Designing a minibinder against MraZ

The target is the transcriptional regulator MraZ from Clostridia.

Target sequence: MIFPKTGGNPEETEEDMSFVGSYVHGMDSKKRVFVPSKFRDELGKEFYITRKFDSYLSVYTAEDWEAYVDKISRLPEADAEEFQDFILGAAQKCVPDASGRIILDDKLMKHAHIDKDTNIVFVGAGKQIRIWSEALWNEREQTRDFEKMREIMRQYGL

Starting binder sequence: NSEALEKSMQEMERAYRAQLRMLIEGKTPEEREERLRQGQEALRQAAERAEEELEESSEGAREVVELGEKYIQSLQEAYEILFV

All structures and binding outcomes described here are computed predictions, not measurements.

1. The starting design is our first parent sequence, the best design so far against which a mutant is compared. Its K70, in helix 3, has no steady contact with the target. Where does the K70->F mutant stand relative to the parent sequence? Prediction: Ahead of it. F70 rests against target P76, and binder I24 gains contact with target F53. An aromatic ring probably suits the nonpolar proline ring better than a flexible, charged lysine does. K70->F is carried forward.

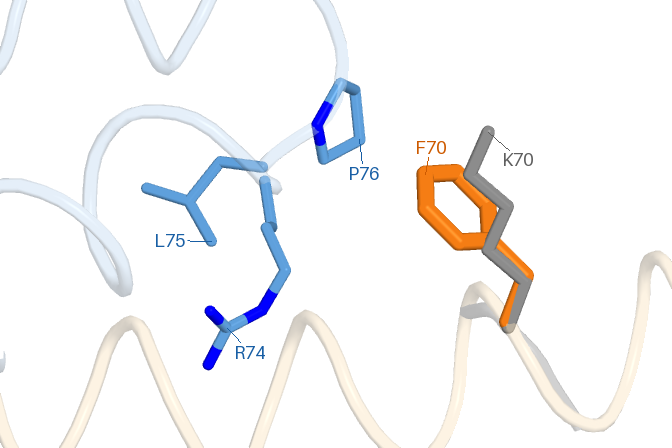
K70->F near target R74, L75 and P76, with the old side chain gray, the new one orange and target residues blue. Each close-up shows one of several predicted models, with close polar atoms joined by dashes; the discussion ignores those that don't recur across predictions.

2. In helix 3, binder E80 forms a salt bridge with target K71. Binder L82 lies against target F53 and F83, and its backbone hydrogen-bonds to that of F53. Briefly, what does E80->D/L82->R do to binding? Prediction: It impairs it severely. No reliable bound arrangement emerges. A long, charged arginine may fit poorly between two aromatic rings, though this mutant cannot separate the two substitutions.

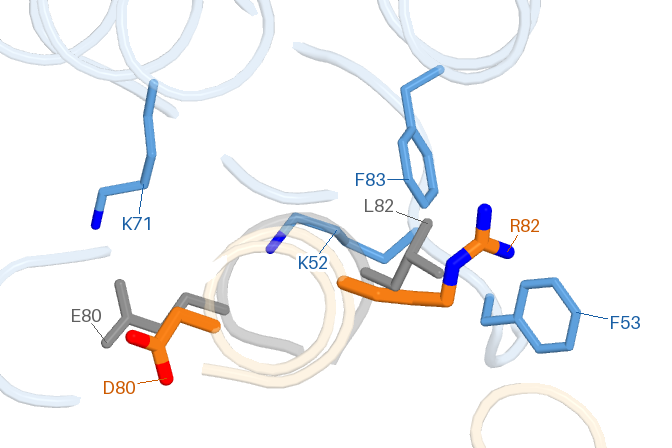
E80->D/L82->R with target K52, F53, K71 and F83.

3. Binder Y16, in helix 1, touches target P76 and hydrogen-bonds to target D79, while binder L82 sits by target F53 and F83. How would you characterise the outcome of Y16->M/L82->F? Prediction: Greatly impaired binding. The binder cannot be placed with confidence. Methionine lacks the tyrosine hydroxyl, and phenylalanine, although hydrophobic, may be too bulky at 82. Either could be responsible.

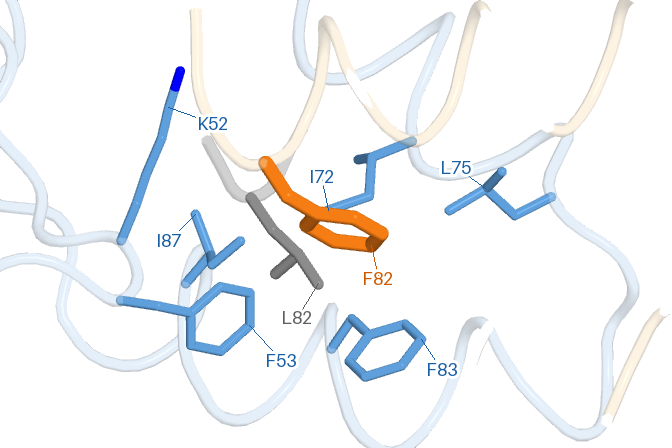
L82->F with target F53, I72, L75, F83 and I87.

4. Binder S74 touches target P76. Binder I81, further along helix 3, nestles among target Y68, K71, I72, L75 and F83, with a backbone hydrogen bond to Y68. How would binding shift with S74->L/I81->R? Prediction: It would likely weaken sharply. The complex has no dependable geometry. Putting a charge into the largely nonpolar pocket around 81 is a plausible cause, although the larger residue at 74 may contribute.

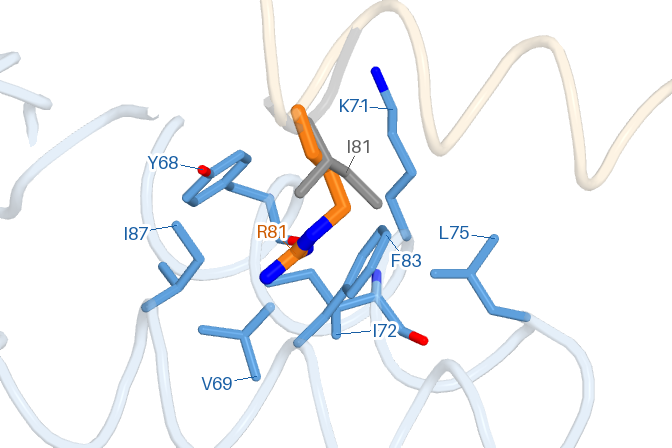
I81->R laid onto the parent's pose, with target Y68, K71, I72, L75 and F83.

5. Binder A78, in helix 3, touches target F83, as does binder L82, which also meets target F53. Where does A78->V/L82->Y stand against the parent sequence? Prediction: Far behind. No convincing complex is modelled. Tyrosine is another large side chain at 82, so crowding there is a reasonable suspicion, and the effect of V78 itself stays unknown.

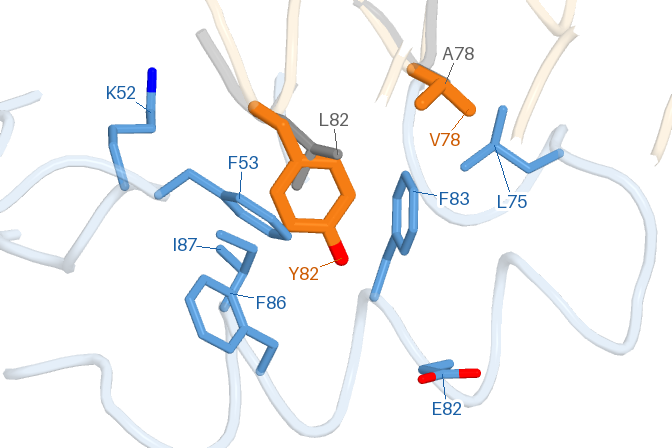
A78->V/L82->Y laid onto the parent's pose, with target F53, L75, F83 and F86.

6. Binder R17, in helix 1, makes a salt bridge with target D79, and binder F70 rests on target P76. What does R17->F/F70->L do to binding? Prediction: It impairs it greatly. The binder shifts, F17 meets P76, and L70 has no steady contact. Binder Y16 loses its hydrogen bond to D79, binder S74 leaves P76, and binder I24 trades target F53 for target F83. The new ring apparently cannot make up for the lost hold on D79 and P76.

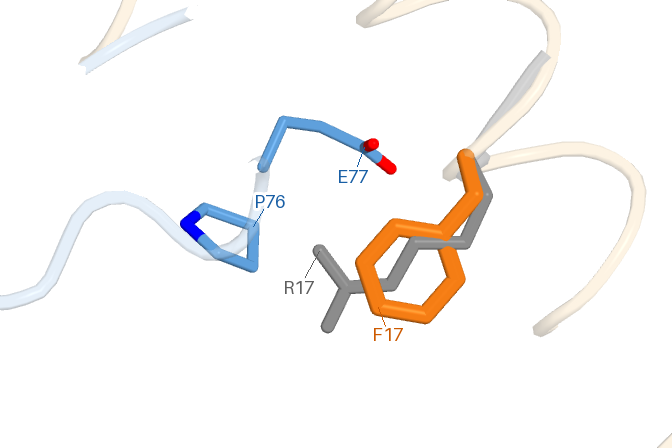
R17->F with the parent laid onto the mutant's pose, beside target P76 and E77.

7. Binder F70 lies on target P76, which the neighbouring binder Y71 only grazes. How would you describe the outcome of F70->L/Y71->H? Prediction: Much poorer binding. Neither new residue keeps a steady contact. The binder moves, with its Y16, I24 and S74 changing as in mutant 6, while its L20 reaches P76. The shared F70->L suggests that the ring at 70 helps position the binder, though neither mutant tests it alone.

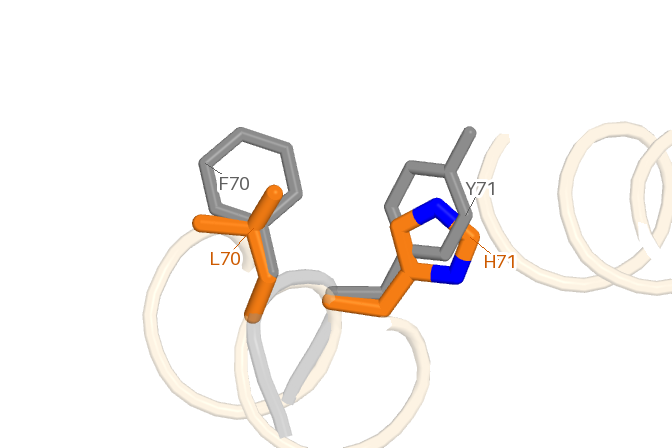
F70->L/Y71->H with the parent laid onto the mutant's pose and no target residue close enough to draw.

8. Binder I81 occupies the pocket lined by target Y68, K71, I72, L75 and F83. How would binding shift if the binder took on I81->D? Prediction: It would probably weaken drastically. No trustworthy binding position is found. This single substitution shows that 81 is sensitive, presumably because aspartate gives up hydrophobic contact and is costly to take out of water.

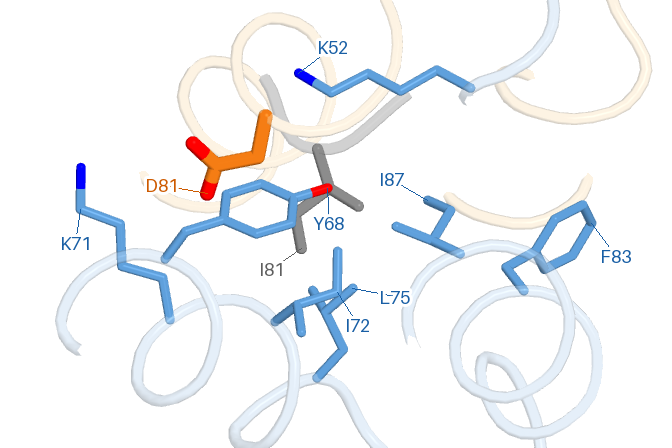
I81->D with target Y68, K71, I72, L75 and F83.

9. Binder E80 pairs its charge with target K71. Where does the E80->D mutant stand relative to the parent sequence? Prediction: About level. The shorter D80 only brushes target K52 and K71, so the salt bridge seems to contribute little. This also points to L82->R as the trouble in mutant 2. The parent sequence keeps E80.

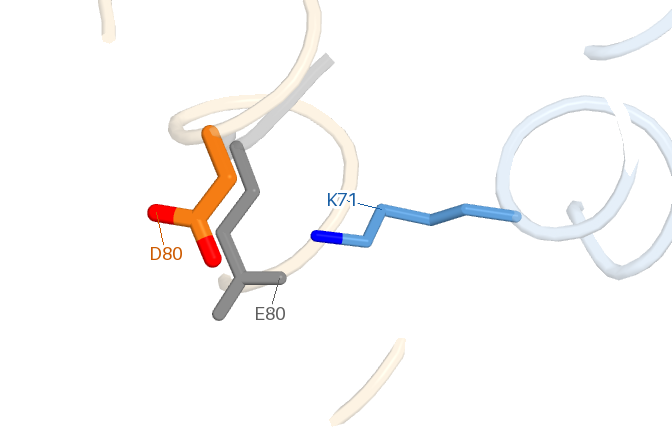
E80->D beside target K71.

10. Consider again binder I81, in its pocket beside target Y68 and I72. In brief, how does I81->M affect binding? Prediction: It impairs it severely. The binder finds no well-defined place on the target. Since methionine is also nonpolar, the pocket seems to select for shape, favoring compact, branched isoleucine over a longer, flexible chain.

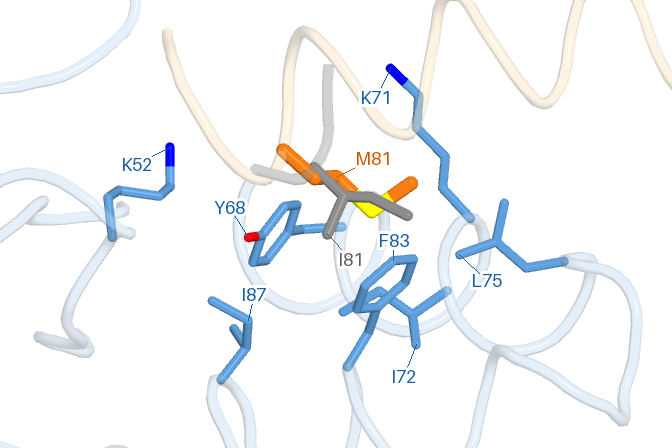
I81->M with target Y68, K71, I72, L75 and F83.

11. Binder E77, in helix 3, lies against target K71 and forms a salt bridge with target R74. Binder L82 contacts target F53 and F83. How would you characterise E77->D/L82->K? Prediction: Strongly impaired binding. The modelled arrangement is too uncertain to read contacts from. Lysine resembles arginine in length and charge and may fit as badly at 82, but the shorter acid at 77 could also matter.

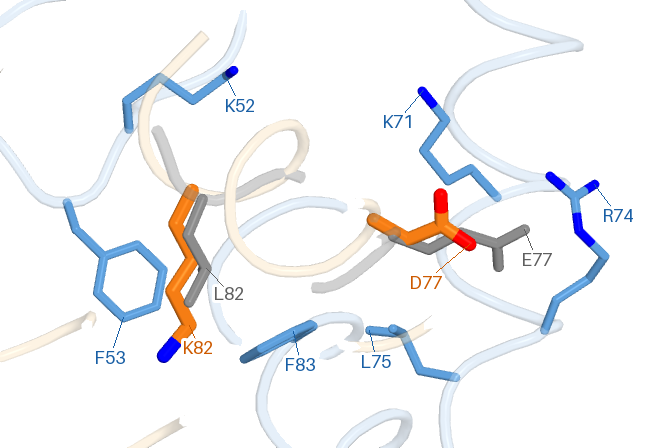
E77->D/L82->K with target F53, K71, R74 and F83.

12. Binder L82 has both side-chain and backbone contact with target F53, and also touches target F83. How would binding shift with L82->R alone? Prediction: It would likely fall steeply. Again no credible complex appears, so this substitution is enough to account for mutant 2. Taken with the phenylalanine, tyrosine and lysine mutants, it suggests limited room at 82, whatever the charge.

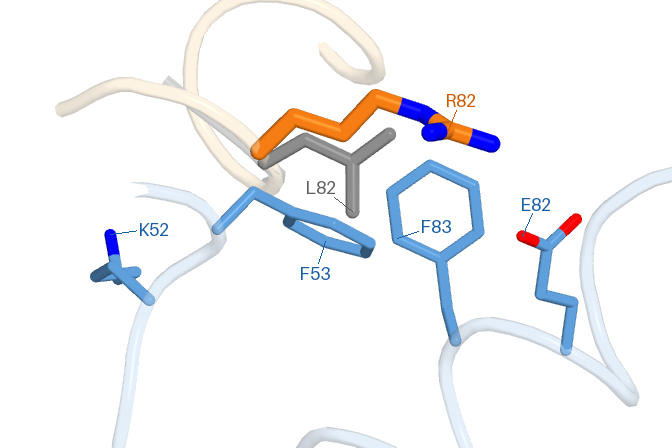
L82->R with target K52, F53, E82 and F83.

13. Binder L20, in helix 1, makes only glancing contact with target D79, while binder F70 sits on target P76. Where does L20->H/F70->M stand against the parent sequence? Prediction: Far behind. Its placement is unreliable. Losing the ring at 70 may again be costly, but a polar histidine could also disturb the binder's own helix packing.

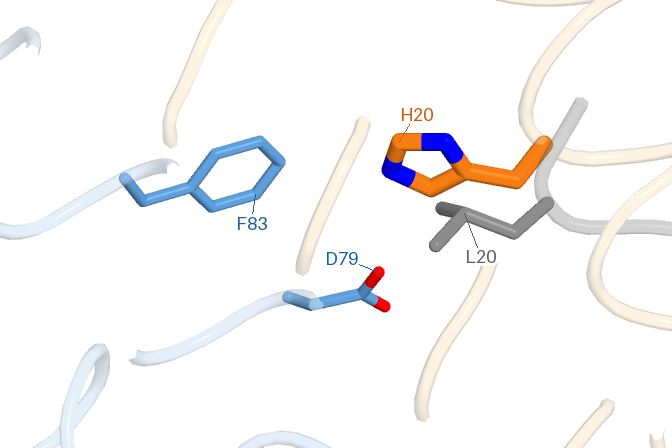
L20->H near target D79 and F83.

14. Binder Y16 engages target P76 and D79, and binder E77 engages target K71 and R74. What does Y16->D/E77->P do to binding? Prediction: It impairs it heavily. No bound geometry can be trusted. Aspartate would put a negative charge near D79, and proline tends to disrupt a helix, here the one carrying most of the interface. Their shares cannot be separated.

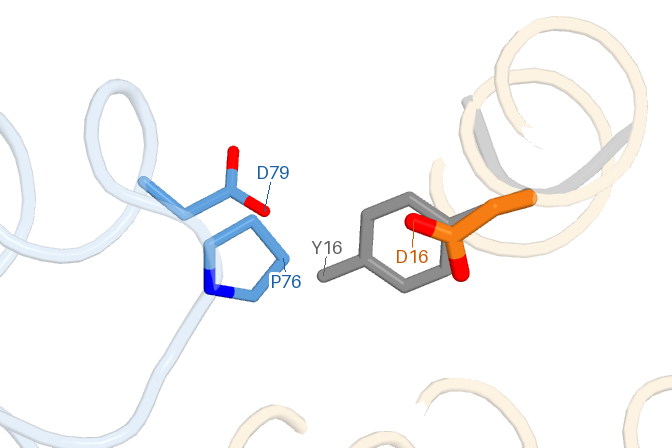
Y16->D laid onto the parent's pose, with target P76 and D79.

15. Binder F70 covers target P76, and binder I81 fills the pocket by target Y68. How would you characterise F70->L/I81->V? Prediction: Greatly impaired binding. The binder shifts and L70 has no steady contact. V81 still touches target Y68, K71 and I72 and adds a backbone hydrogen bond to target K52, but no longer reaches target L75 or F83. Binder Y16 leaves both P76 and D79 of the target. An underfilled pocket and the missing ring may both count.

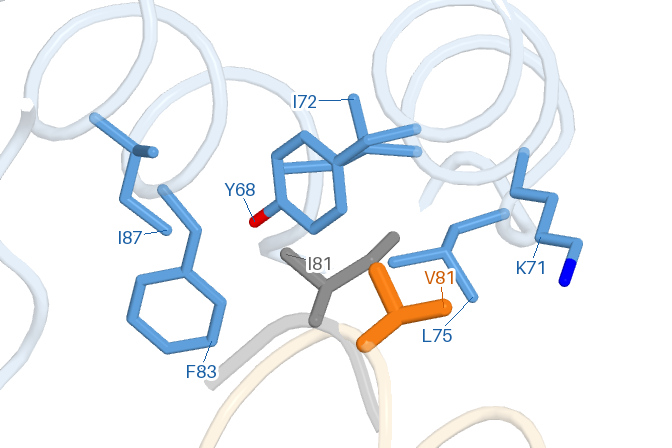
I81->V with target Y68, K71, I72, L75 and F83.

16. Binder R32, in helix 2, forms a salt bridge with target D54. The binder's terminal V84 makes backbone hydrogen bonds to target Q128 and R130. How would binding shift with R32->A/V84->T? Prediction: It would probably weaken greatly. T84 keeps those bonds, but A32 has no steady contact, and binder E77 loses its salt bridge to target R74. The missing charge pair with D54 is the likelier explanation, though it is not isolated.

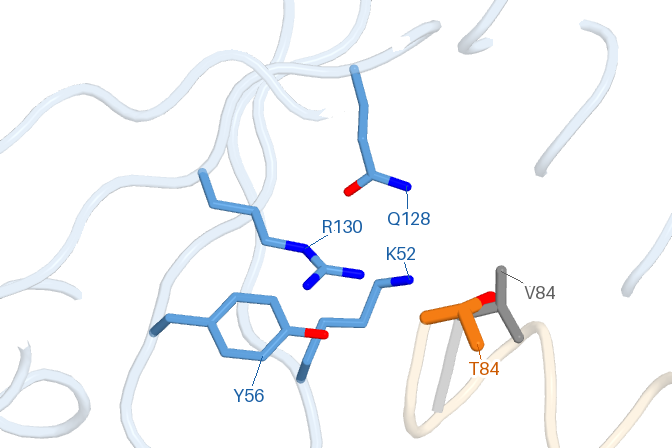
V84->T with target K52, Y56, Q128 and R130.

17. Binder E33, in helix 2, has no steady target contact, and binder L82 lies against target F53 and F83. Where does E33->R/L82->G stand relative to the parent sequence? Prediction: Ahead of it. R33 just grazes target I152. G82 gives up the side-chain contacts but keeps the backbone hydrogen bond to F53, and binder F83 gains contact with target D54. The salt bridge from binder E77 to target R74 disappears, so it seems dispensable. Glycine may let the binder's tail settle more comfortably, although R33 could share the credit. Both substitutions are carried forward.

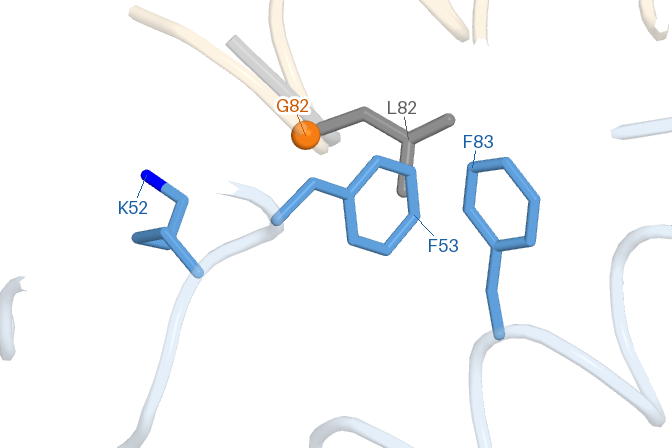
L82->G with target K52, F53 and F83.

18. In this parent sequence, binder E77 touches target K71 and binder A78 touches target F83. Briefly, what does E77->I/A78->V do to binding? Prediction: It improves it. I77 and V78 keep those contacts, and both reach target L75. Binder I81 loses contact with L75, and binder I24 with target F53. The pair probably covers this nonpolar patch better, though neither is tested alone. V78 was also in mutant 5, which casts further suspicion on that mutant's Y82. Both substitutions are kept.

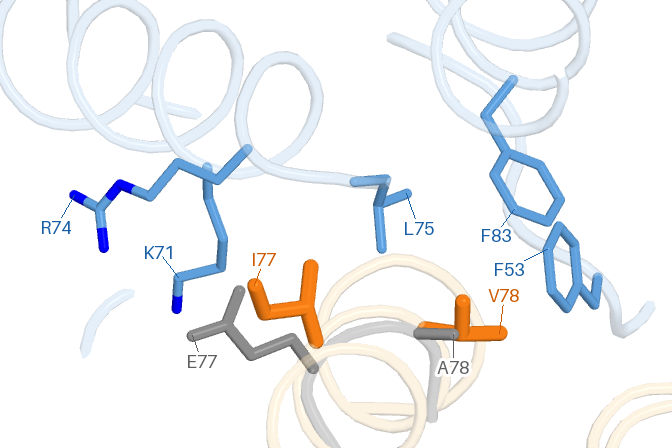
E77->I/A78->V with target F53, K71, R74, L75 and F83.

The best design overall is mutant 18, carrying E33->R/K70->F/E77->I/A78->V/L82->G. It is predicted to bind far better than the starting design, with a confidently modelled interface.

Final binder sequence: NSEALEKSMQEMERAYRAQLRMLIEGKTPEERRERLRQGQEALRQAAERAEEELEESSEGAREVVELGEFYIQSLQIVYEIGFV

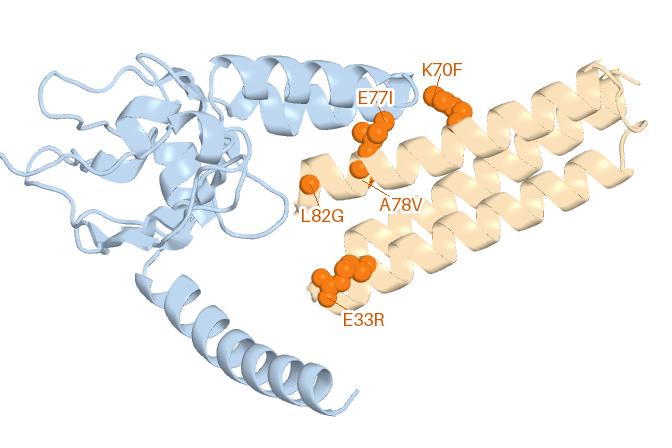
The final complex, with the target pale blue, the binder pale orange and side chains that differ from the start as orange spheres.

The predictions favor a binder that lays a hydrophobic helix face across target Y68, K71, I72, L75 and F83. Isoleucine is preferred at binder 81, where even methionine fares badly, and branched nonpolar residues at 77 and 78 work well together. An aromatic ring at binder 70 suits target P76, flanked by binder Y71 and S74. The binder's tail attaches through backbone hydrogen bonds to target K52, F53, Y56 and Q128, and glycine at 82 preserves the bond to F53 without bulk.

Around this core, the favored designs keep binder Y16 and R17 facing target D79, and binder R32 facing target D54, although none is tested singly. The salt bridges to target K71 and R74 appear to matter less. The predictions argue against charge or altered shape at binder 81, long or aromatic side chains at 82, and giving up the ring at 70, while proline within helix 3 is also suspect.